The target is a bacterial DinB family protein.

Target sequence: MNTDFLRNQLRMSGWFLDQALAGITHEASLHPTPTGQTINWLVGHLADARGGALALLSGERSWPDAELALYKRGADSLDPARALPLSELTRRFASVQEPLLQHLKSLTDERAAQKAPFSPSGNPEETVGSLMGVLAFHEVYHVGQVGLLRRWAGLARVV

Starting nanobody, numbered sequentially along the chain: QVQLQESGGGLVQAGGSLRLSCAASGRTFGLIIMGWFRQAPGKEREFVATINRKNGATYYTDSVKGRFTISRDNAKNTVYLQMNSLKPDDTAVYYCAAQRSWGWRPDSPVEYDYWGQGTQVTVSS

A model of the two together, with the target as the first chain:
Amino acid sequence: MNTDFLRNQLRMSGWFLDQALAGITHEASLHPTPTGQTINWLVGHLADARGGALALLSGERSWPDAELALYKRGADSLDPARALPLSELTRRFASVQEPLLQHLKSLTDERAAQKAPFSPSGNPEETVGSLMGVLAFHEVYHVGQVGLLRRWAGLARVV
Amino acid sequence: QVQLQESGGGLVQAGGSLRLSCAASGRTFGLIIMGWFRQAPGKEREFVATINRKNGATYYTDSVKGRFTISRDNAKNTVYLQMNSLKPDDTAVYYCAAQRSWGWRPDSPVEYDYWGQGTQVTVSS
Repeated sequence: MNTDFLRNQLRMSGWFLDQALAGITHEASLHPTPTGQTINWLVGHLADARGGALALLSGERSWPDAELALYKRGADSLDPARALPLSELTRRFASVQEPLLQHLKSLTDERAAQKAPFSPSGNPEETVGSLMGVLAFHEVYHVGQVGLLRRWAGLARVV
Repeated sequence: QVQLQESGGGLVQAGGSLRLSCAASGRTFGLIIMGWFRQAPGKEREFVATINRKNGATYYTDSVKGRFTISRDNAKNTVYLQMNSLKPDDTAVYYCAAQRSWGWRPDSPVEYDYWGQGTQVTVSS
């Protein structure tokens, strides 16, 4: 399967996240917001999703599943005392990128056509390949949220 | 709250069949994914199968594909696991599990919000 477009999108969301987090401290990342989501939670949520996507493609875990359980979907009332350091979350997110891109580059048509284990949109025809497109959407969606939250909370400007 | 109750476990000869049931009760509105895990003595809880209750989509671990079938009856808030061609290696406590929304690791227990108490399946050689 040709994944050039998809791999470029994942590089771009990684780059945009770095830009959106520039100058944001761990403490600032936990600042309360009107939506209830924090920058810290969003970054952990992005790392959790990348780790899950890589595990689906490779069969190997990047870390024990329980370590980011606070960051799974629906867990947006994060206790600041239990939050991981922002630097740790960004390190995990970044560490998954190269292995993920390599598995996507080598993704066969047969593997890509296999039925996905879940579908966020409820599509019964979701495949492993189409699910990686969902990951790309998921990253753009949440990186956009990080960008909005940095500005709303009076967090440091980068531009 | 949500309660999940398994039934249908028991002792069966190798090559035989069993059908497990998991009935959901309580605040079942919005339960999207239900499935089965199993745990053999001394092992971690292992993913078996899931079903999306809204659209019927299913997913299986490789070791049970072609032998096990997960299905649903939404009118009864119940999912079933039909287990055919059972092997001694299928011996385990089988747990029903549910989540209100999808997660990236459907084979991981951390994605599931609700759990049943388990039902023993023993496959004798």

All structures and outcomes here are computed predictions, and none has been tested by experiment.

The first variant is N52L+P106L. The binder's N52, in CDR2, only grazes target G122, while its P106, in CDR3, rests on target P117 and F118. If we introduce these changes, what we see is much looser predicted binding. No reliable pose emerges, so there are no new contacts to inspect. Losing a polar group or a loop-stiffening proline could each matter, and we keep the starting design.

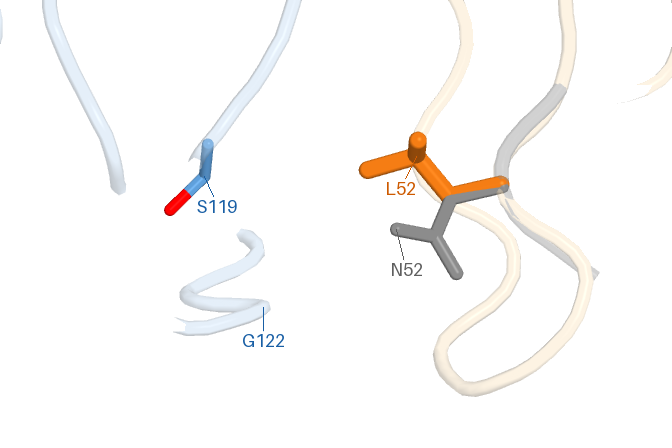
N52L laid onto the earlier pose near target S119 and G122, with the old side chain gray, the new one orange and target residues blue. Dashes in these pictures mark polar contacts in a single prediction; the description keeps to bonds found in a majority of the models.

Next is W104E+R105F, both in CDR3. W104 sits against target A49, G52, A53, F118, L131 and L135, a largely helical, nonpolar patch. R105 forms salt bridges with target D48 and D65. With this pair, the predicted affinity falls steeply. The binder cannot be placed with confidence, plausibly because a charge now faces the nonpolar patch and a nonpolar ring faces the acids. We discard both changes.

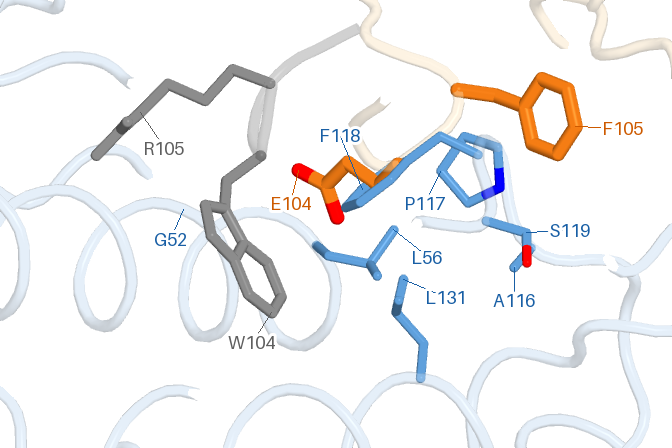
W104E+R105F laid onto the earlier pose, with target G52, L56, F118 and L131.

N55T alters a CDR2 residue that hydrogen bonds to the backbone of target G122 and lies against P124. The binder carrying it roughly matches the starting design in predicted binding. T55 packs on target G122 without the hydrogen bond, and binder S101 loses its bond to target R73. Neither bond seems essential, but with no gain we leave N55 in place.

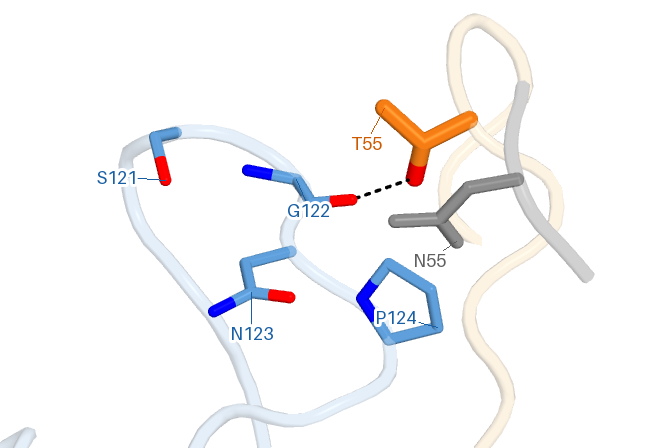
N55T beside target G122, N123 and P124.

W102N+R105H changes the acid-binding arginine together with W102, a CDR3 residue lying against target loop residues R73, F118 and P120. With both installed, the nanobody is predicted to be about an equivalent binder. The pose shifts: N102 hydrogen bonds to the target's P120 backbone, and H105 to its D48, D65 and K72. Histidine still engages both acids, which may explain why the pair is tolerated. It is not carried forward.

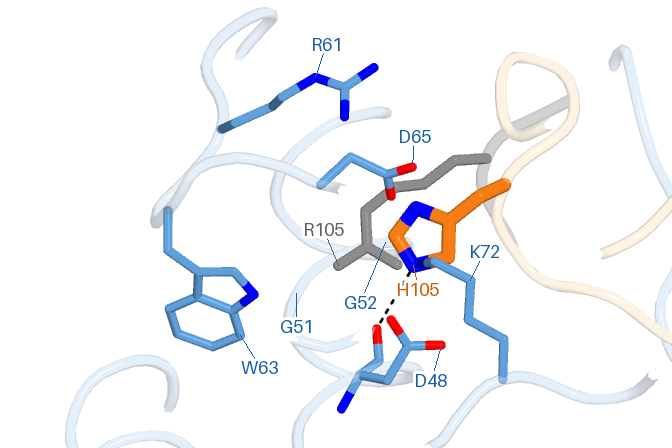
R105H among target D48, D65 and K72.

The D107W variant replaces a CDR3 aspartate that forms a salt bridge with target R61. Toward the target, it is predicted to be neither stronger nor weaker. W107 packs on A55 and L56 of a target helix, so nonpolar contact apparently makes up for the lost charge pair. The starting design remains the best so far.

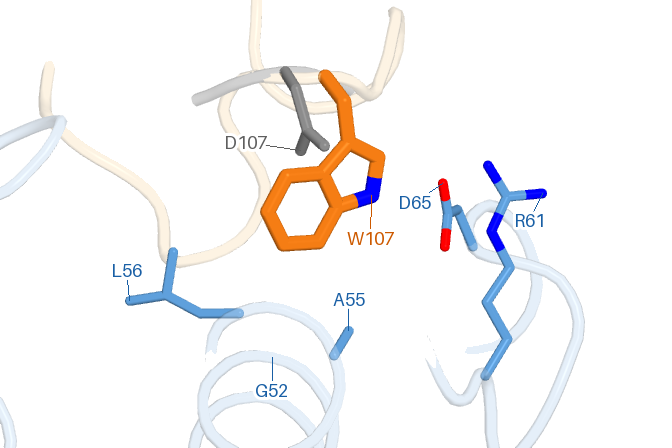
D107W near target A55, L56 and R61.

W102M+D107Q removes both the ring lying against target R73, F118 and P120 and the charge paired with target R61. If we introduce this pair, we see far looser predicted binding. There is no dependable pose to explain why. Both positions have tolerated other replacements, so the trouble may lie in these particular side chains or their combination, and we drop them.

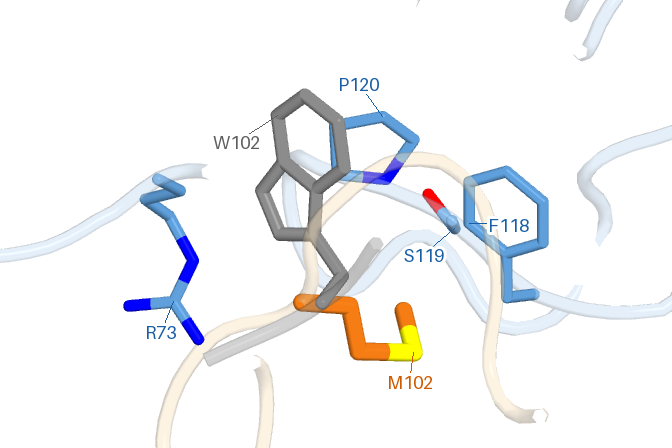
W102M with target R73, F118, S119 and P120.

R105Y+V110A changes the arginine that bridges target D48 and D65, and a CDR3 valine that rests on target D65 and A66. With these changes, the computed affinity falls. Y105 hydrogen bonds to the backbone of target D48, G51 and G52 but forms no salt bridge, and A110 hardly reaches the target. Weaker engagement of D65 is a plausible cause, though either change could be responsible. Neither is kept.

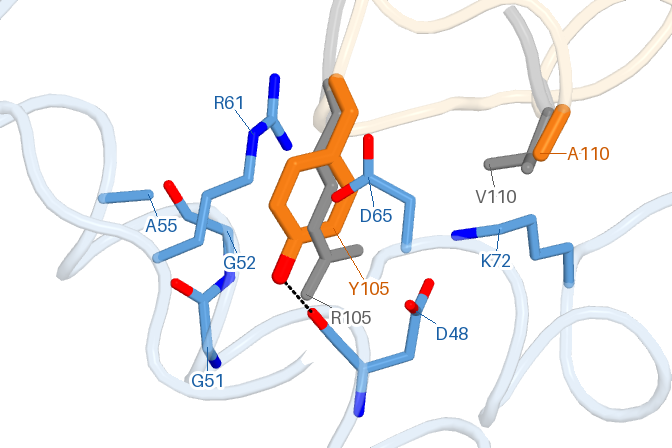
R105Y+V110A with target D48, G51, G52, D65 and K72.

G103M adds a side chain between the two CDR3 tryptophans, where glycine only brushes target F118. This variant underperforms the starting design in predicted binding. M103 makes no more contact than glycine did, while binder W102 picks up target V134 and H138. The contacts do not explain the loss, but the loop may need glycine's backbone freedom, and we keep G103.

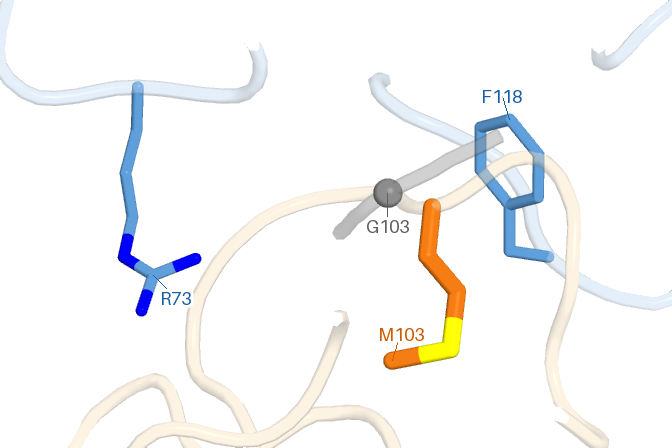
G103M near target R73 and F118.

N52D puts a negative charge on the CDR2 residue that grazes target G122. With it installed, the nanobody is predicted to be a superior binder. D52 packs on target F118 and hydrogen bonds to the backbone of S119. A carboxylate is a good acceptor for a backbone NH, so it probably anchors CDR2 to this loop. This variant becomes the best design so far.

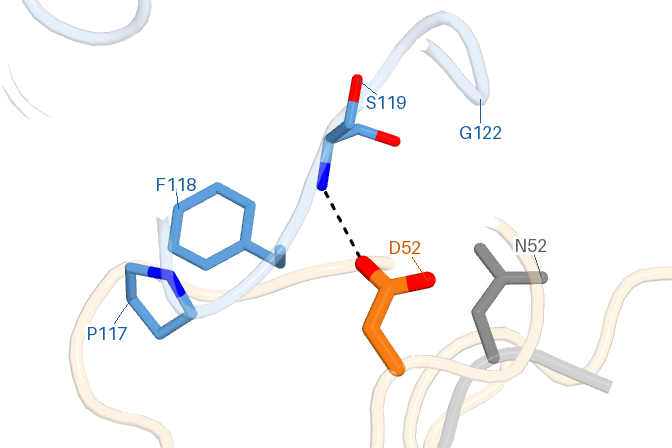
N52D beside target P117, F118, S119 and G122.

The W102Y+D107W variant is built on that design, replacing the ring against target R73, F118 and P120 and the aspartate paired with target R61. It is predicted to be the stronger binder. Y102 packs on target F118, S119 and P120 and hydrogen bonds to the S119 backbone, while W107 again covers target A55 and L56. Tyrosine's mix of ring and hydroxyl seems to suit the loop. D107W alone was neutral, but that was before N52D, so we cannot assign the credit. Both changes are carried forward.

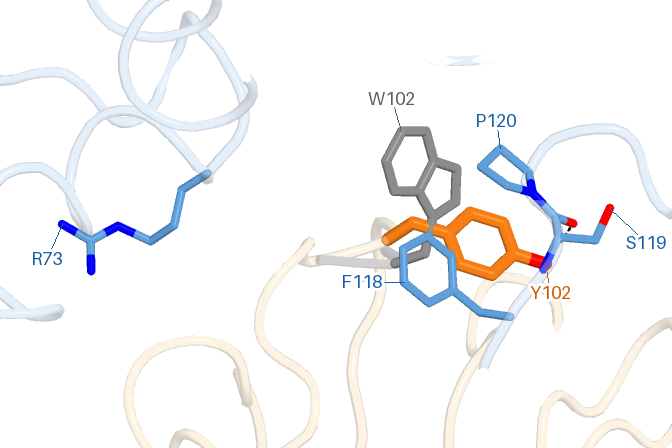
W102Y with target R73, F118, S119 and P120.

We now return to N55T, in a design where N55 hydrogen bonds to the backbone of target N123 and touches P124. If we introduce it here, we see tighter predicted binding. T55 packs along target G122, N123 and P124, more broadly than before, and binder P106 gains contact with target F118. The changes adopted since the earlier attempt may position this loop to suit a compact, branched side chain. We keep T55, and learn that a neutral change can be worth retesting in a new background.

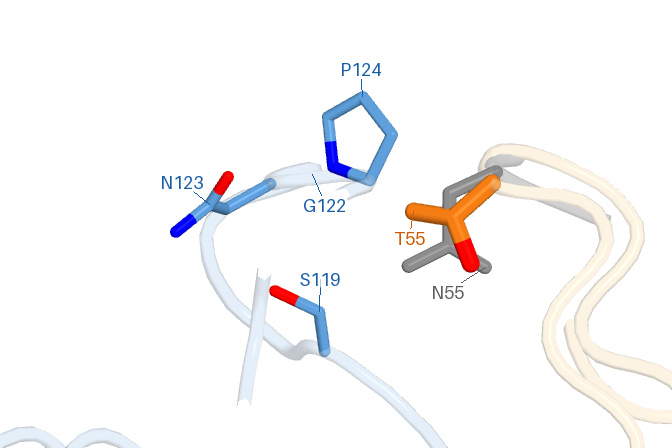
N55T with target S119, G122, N123 and P124.

R105S shortens the residue that bridges target D48 and D65 and packs on target G52. With it, the predicted affinity falls sharply. S105 hydrogen bonds only to target K72, and binder D52 also loses its hold on target F118 and S119. This single change suggests that position 105 must reach both acids, as arginine does and histidine did. R105 stays.

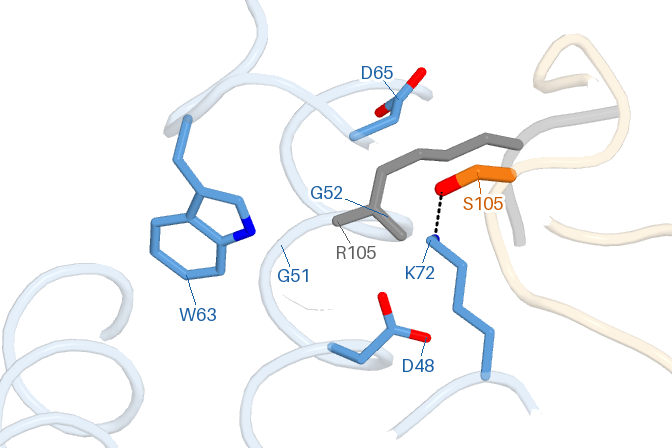
R105S among target D48, G52, D65 and K72.

G103E places an acid where glycine lightly touches target K72 and F118. The binder carrying it falls far short of the best design so far in predicted binding. E103 forms no salt bridge with that nearby lysine, and binder R105 loses its packing on target D65. An unpaired charge may add to the cost of replacing glycine, so we reject it.

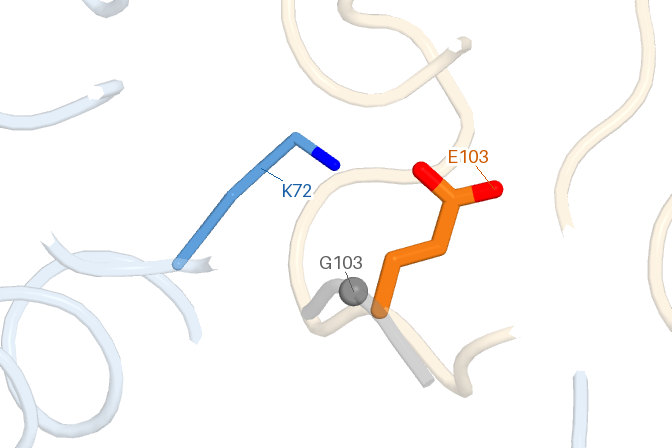
G103E near target K72.

G103Q tries an uncharged side chain of similar size at the same glycine, beside target K72 and F118. With it installed, the nanobody is predicted to be an inferior binder. Q103 packs on target K72 and R73 and hydrogen bonds to the R73 backbone, while binder T55 loses contact with target N123. Even new contacts do not pay for the change, which again suggests that the loop's shape relies on glycine. G103 is retained.

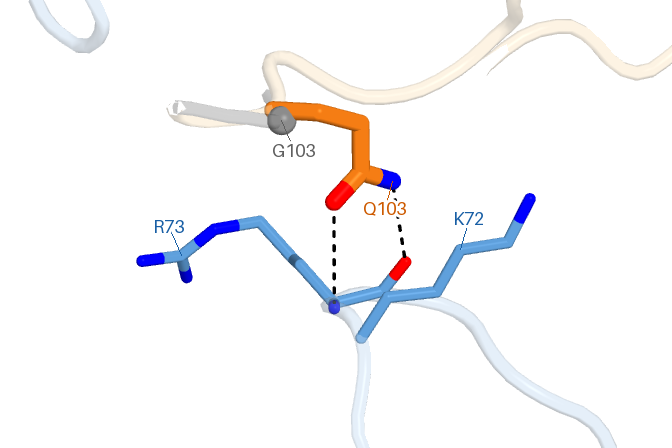
G103Q with target K72 and R73.

The A57G+S108A variant trims two residues. A57, in CDR2, skims target A116, P117 and F118, and S108, in CDR3, hydrogen bonds to target D65. It is predicted to bind more strongly than the best design so far. G57 makes only faint contact, and A108 still packs on target D65. Binder W107 now hydrogen bonds to that aspartate, and the backbone of binder T55 bonds to target K115. Smaller side chains may let their neighbors settle closer, though the two effects cannot be separated. We keep both.

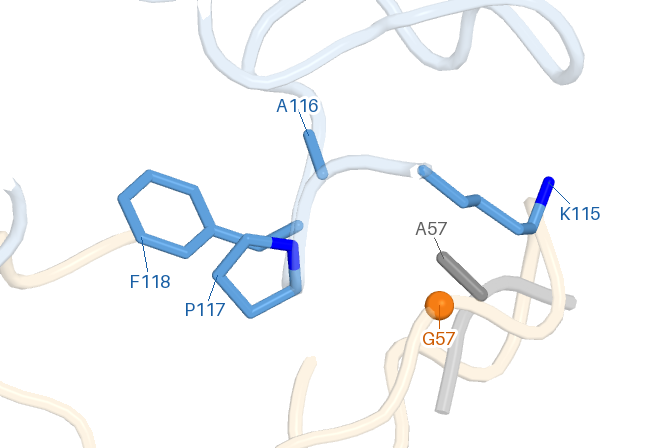
A57G beside target K115, A116, P117 and F118.

This is the best design overall. It carries N52D+N55T+A57G+W102Y+D107W+S108A, has a confidently modelled interface, and is predicted to bind far better than the starting nanobody.

Final sequence: QVQLQESGGGLVQAGGSLRLSCAASGRTFGLIIMGWFRQAPGKEREFVATIDRKTGGTYYTDSVKGRFTISRDNAKNTVYLQMNSLKPDDTAVYYCAAQRSYGWRPWAPVEYDYWGQGTQVTVSS

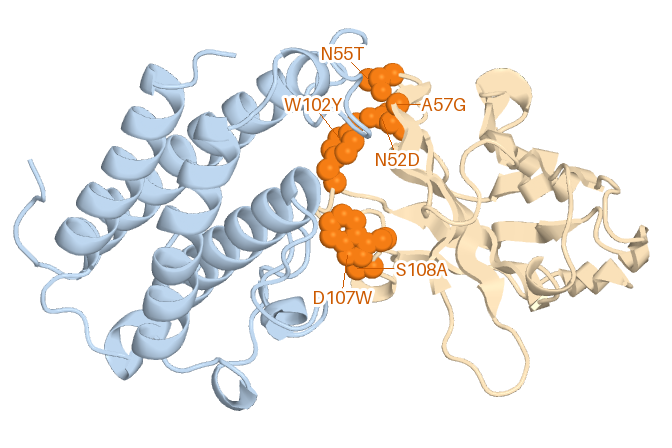
The final complex, with the target pale blue, the binder pale orange and the side chains that differ from the start as orange spheres.

For this target, the predictions favor a CDR3 that pairs nonpolar packing with a grip on acidic residues. Binder W104 covers the patch around target A49, A53, F118, L131 and L135, although it was never changed on its own. Position 105 needs a side chain that reaches target D48 and D65, with arginine the best supported. Tryptophan at binder position 107 covers target A55 and L56, and the salt bridge it replaces appears dispensable.

The target loop from K115 to P124 favors partners that pack against it and bond to its backbone. Binder D52 and Y102 do both around target F118 and S119, and T55 adds to this once the other changes are in place. Small residues at binder positions 57 and 108 are favored as a pair.

The predictions argue against replacing binder G103 or shortening R105 to serine. They also disfavor N52L+P106L, W104E+R105F, W102M+D107Q and R105Y+V110A, though only as pairs, so the least risky course is to keep P106, W104 and V110 as they are.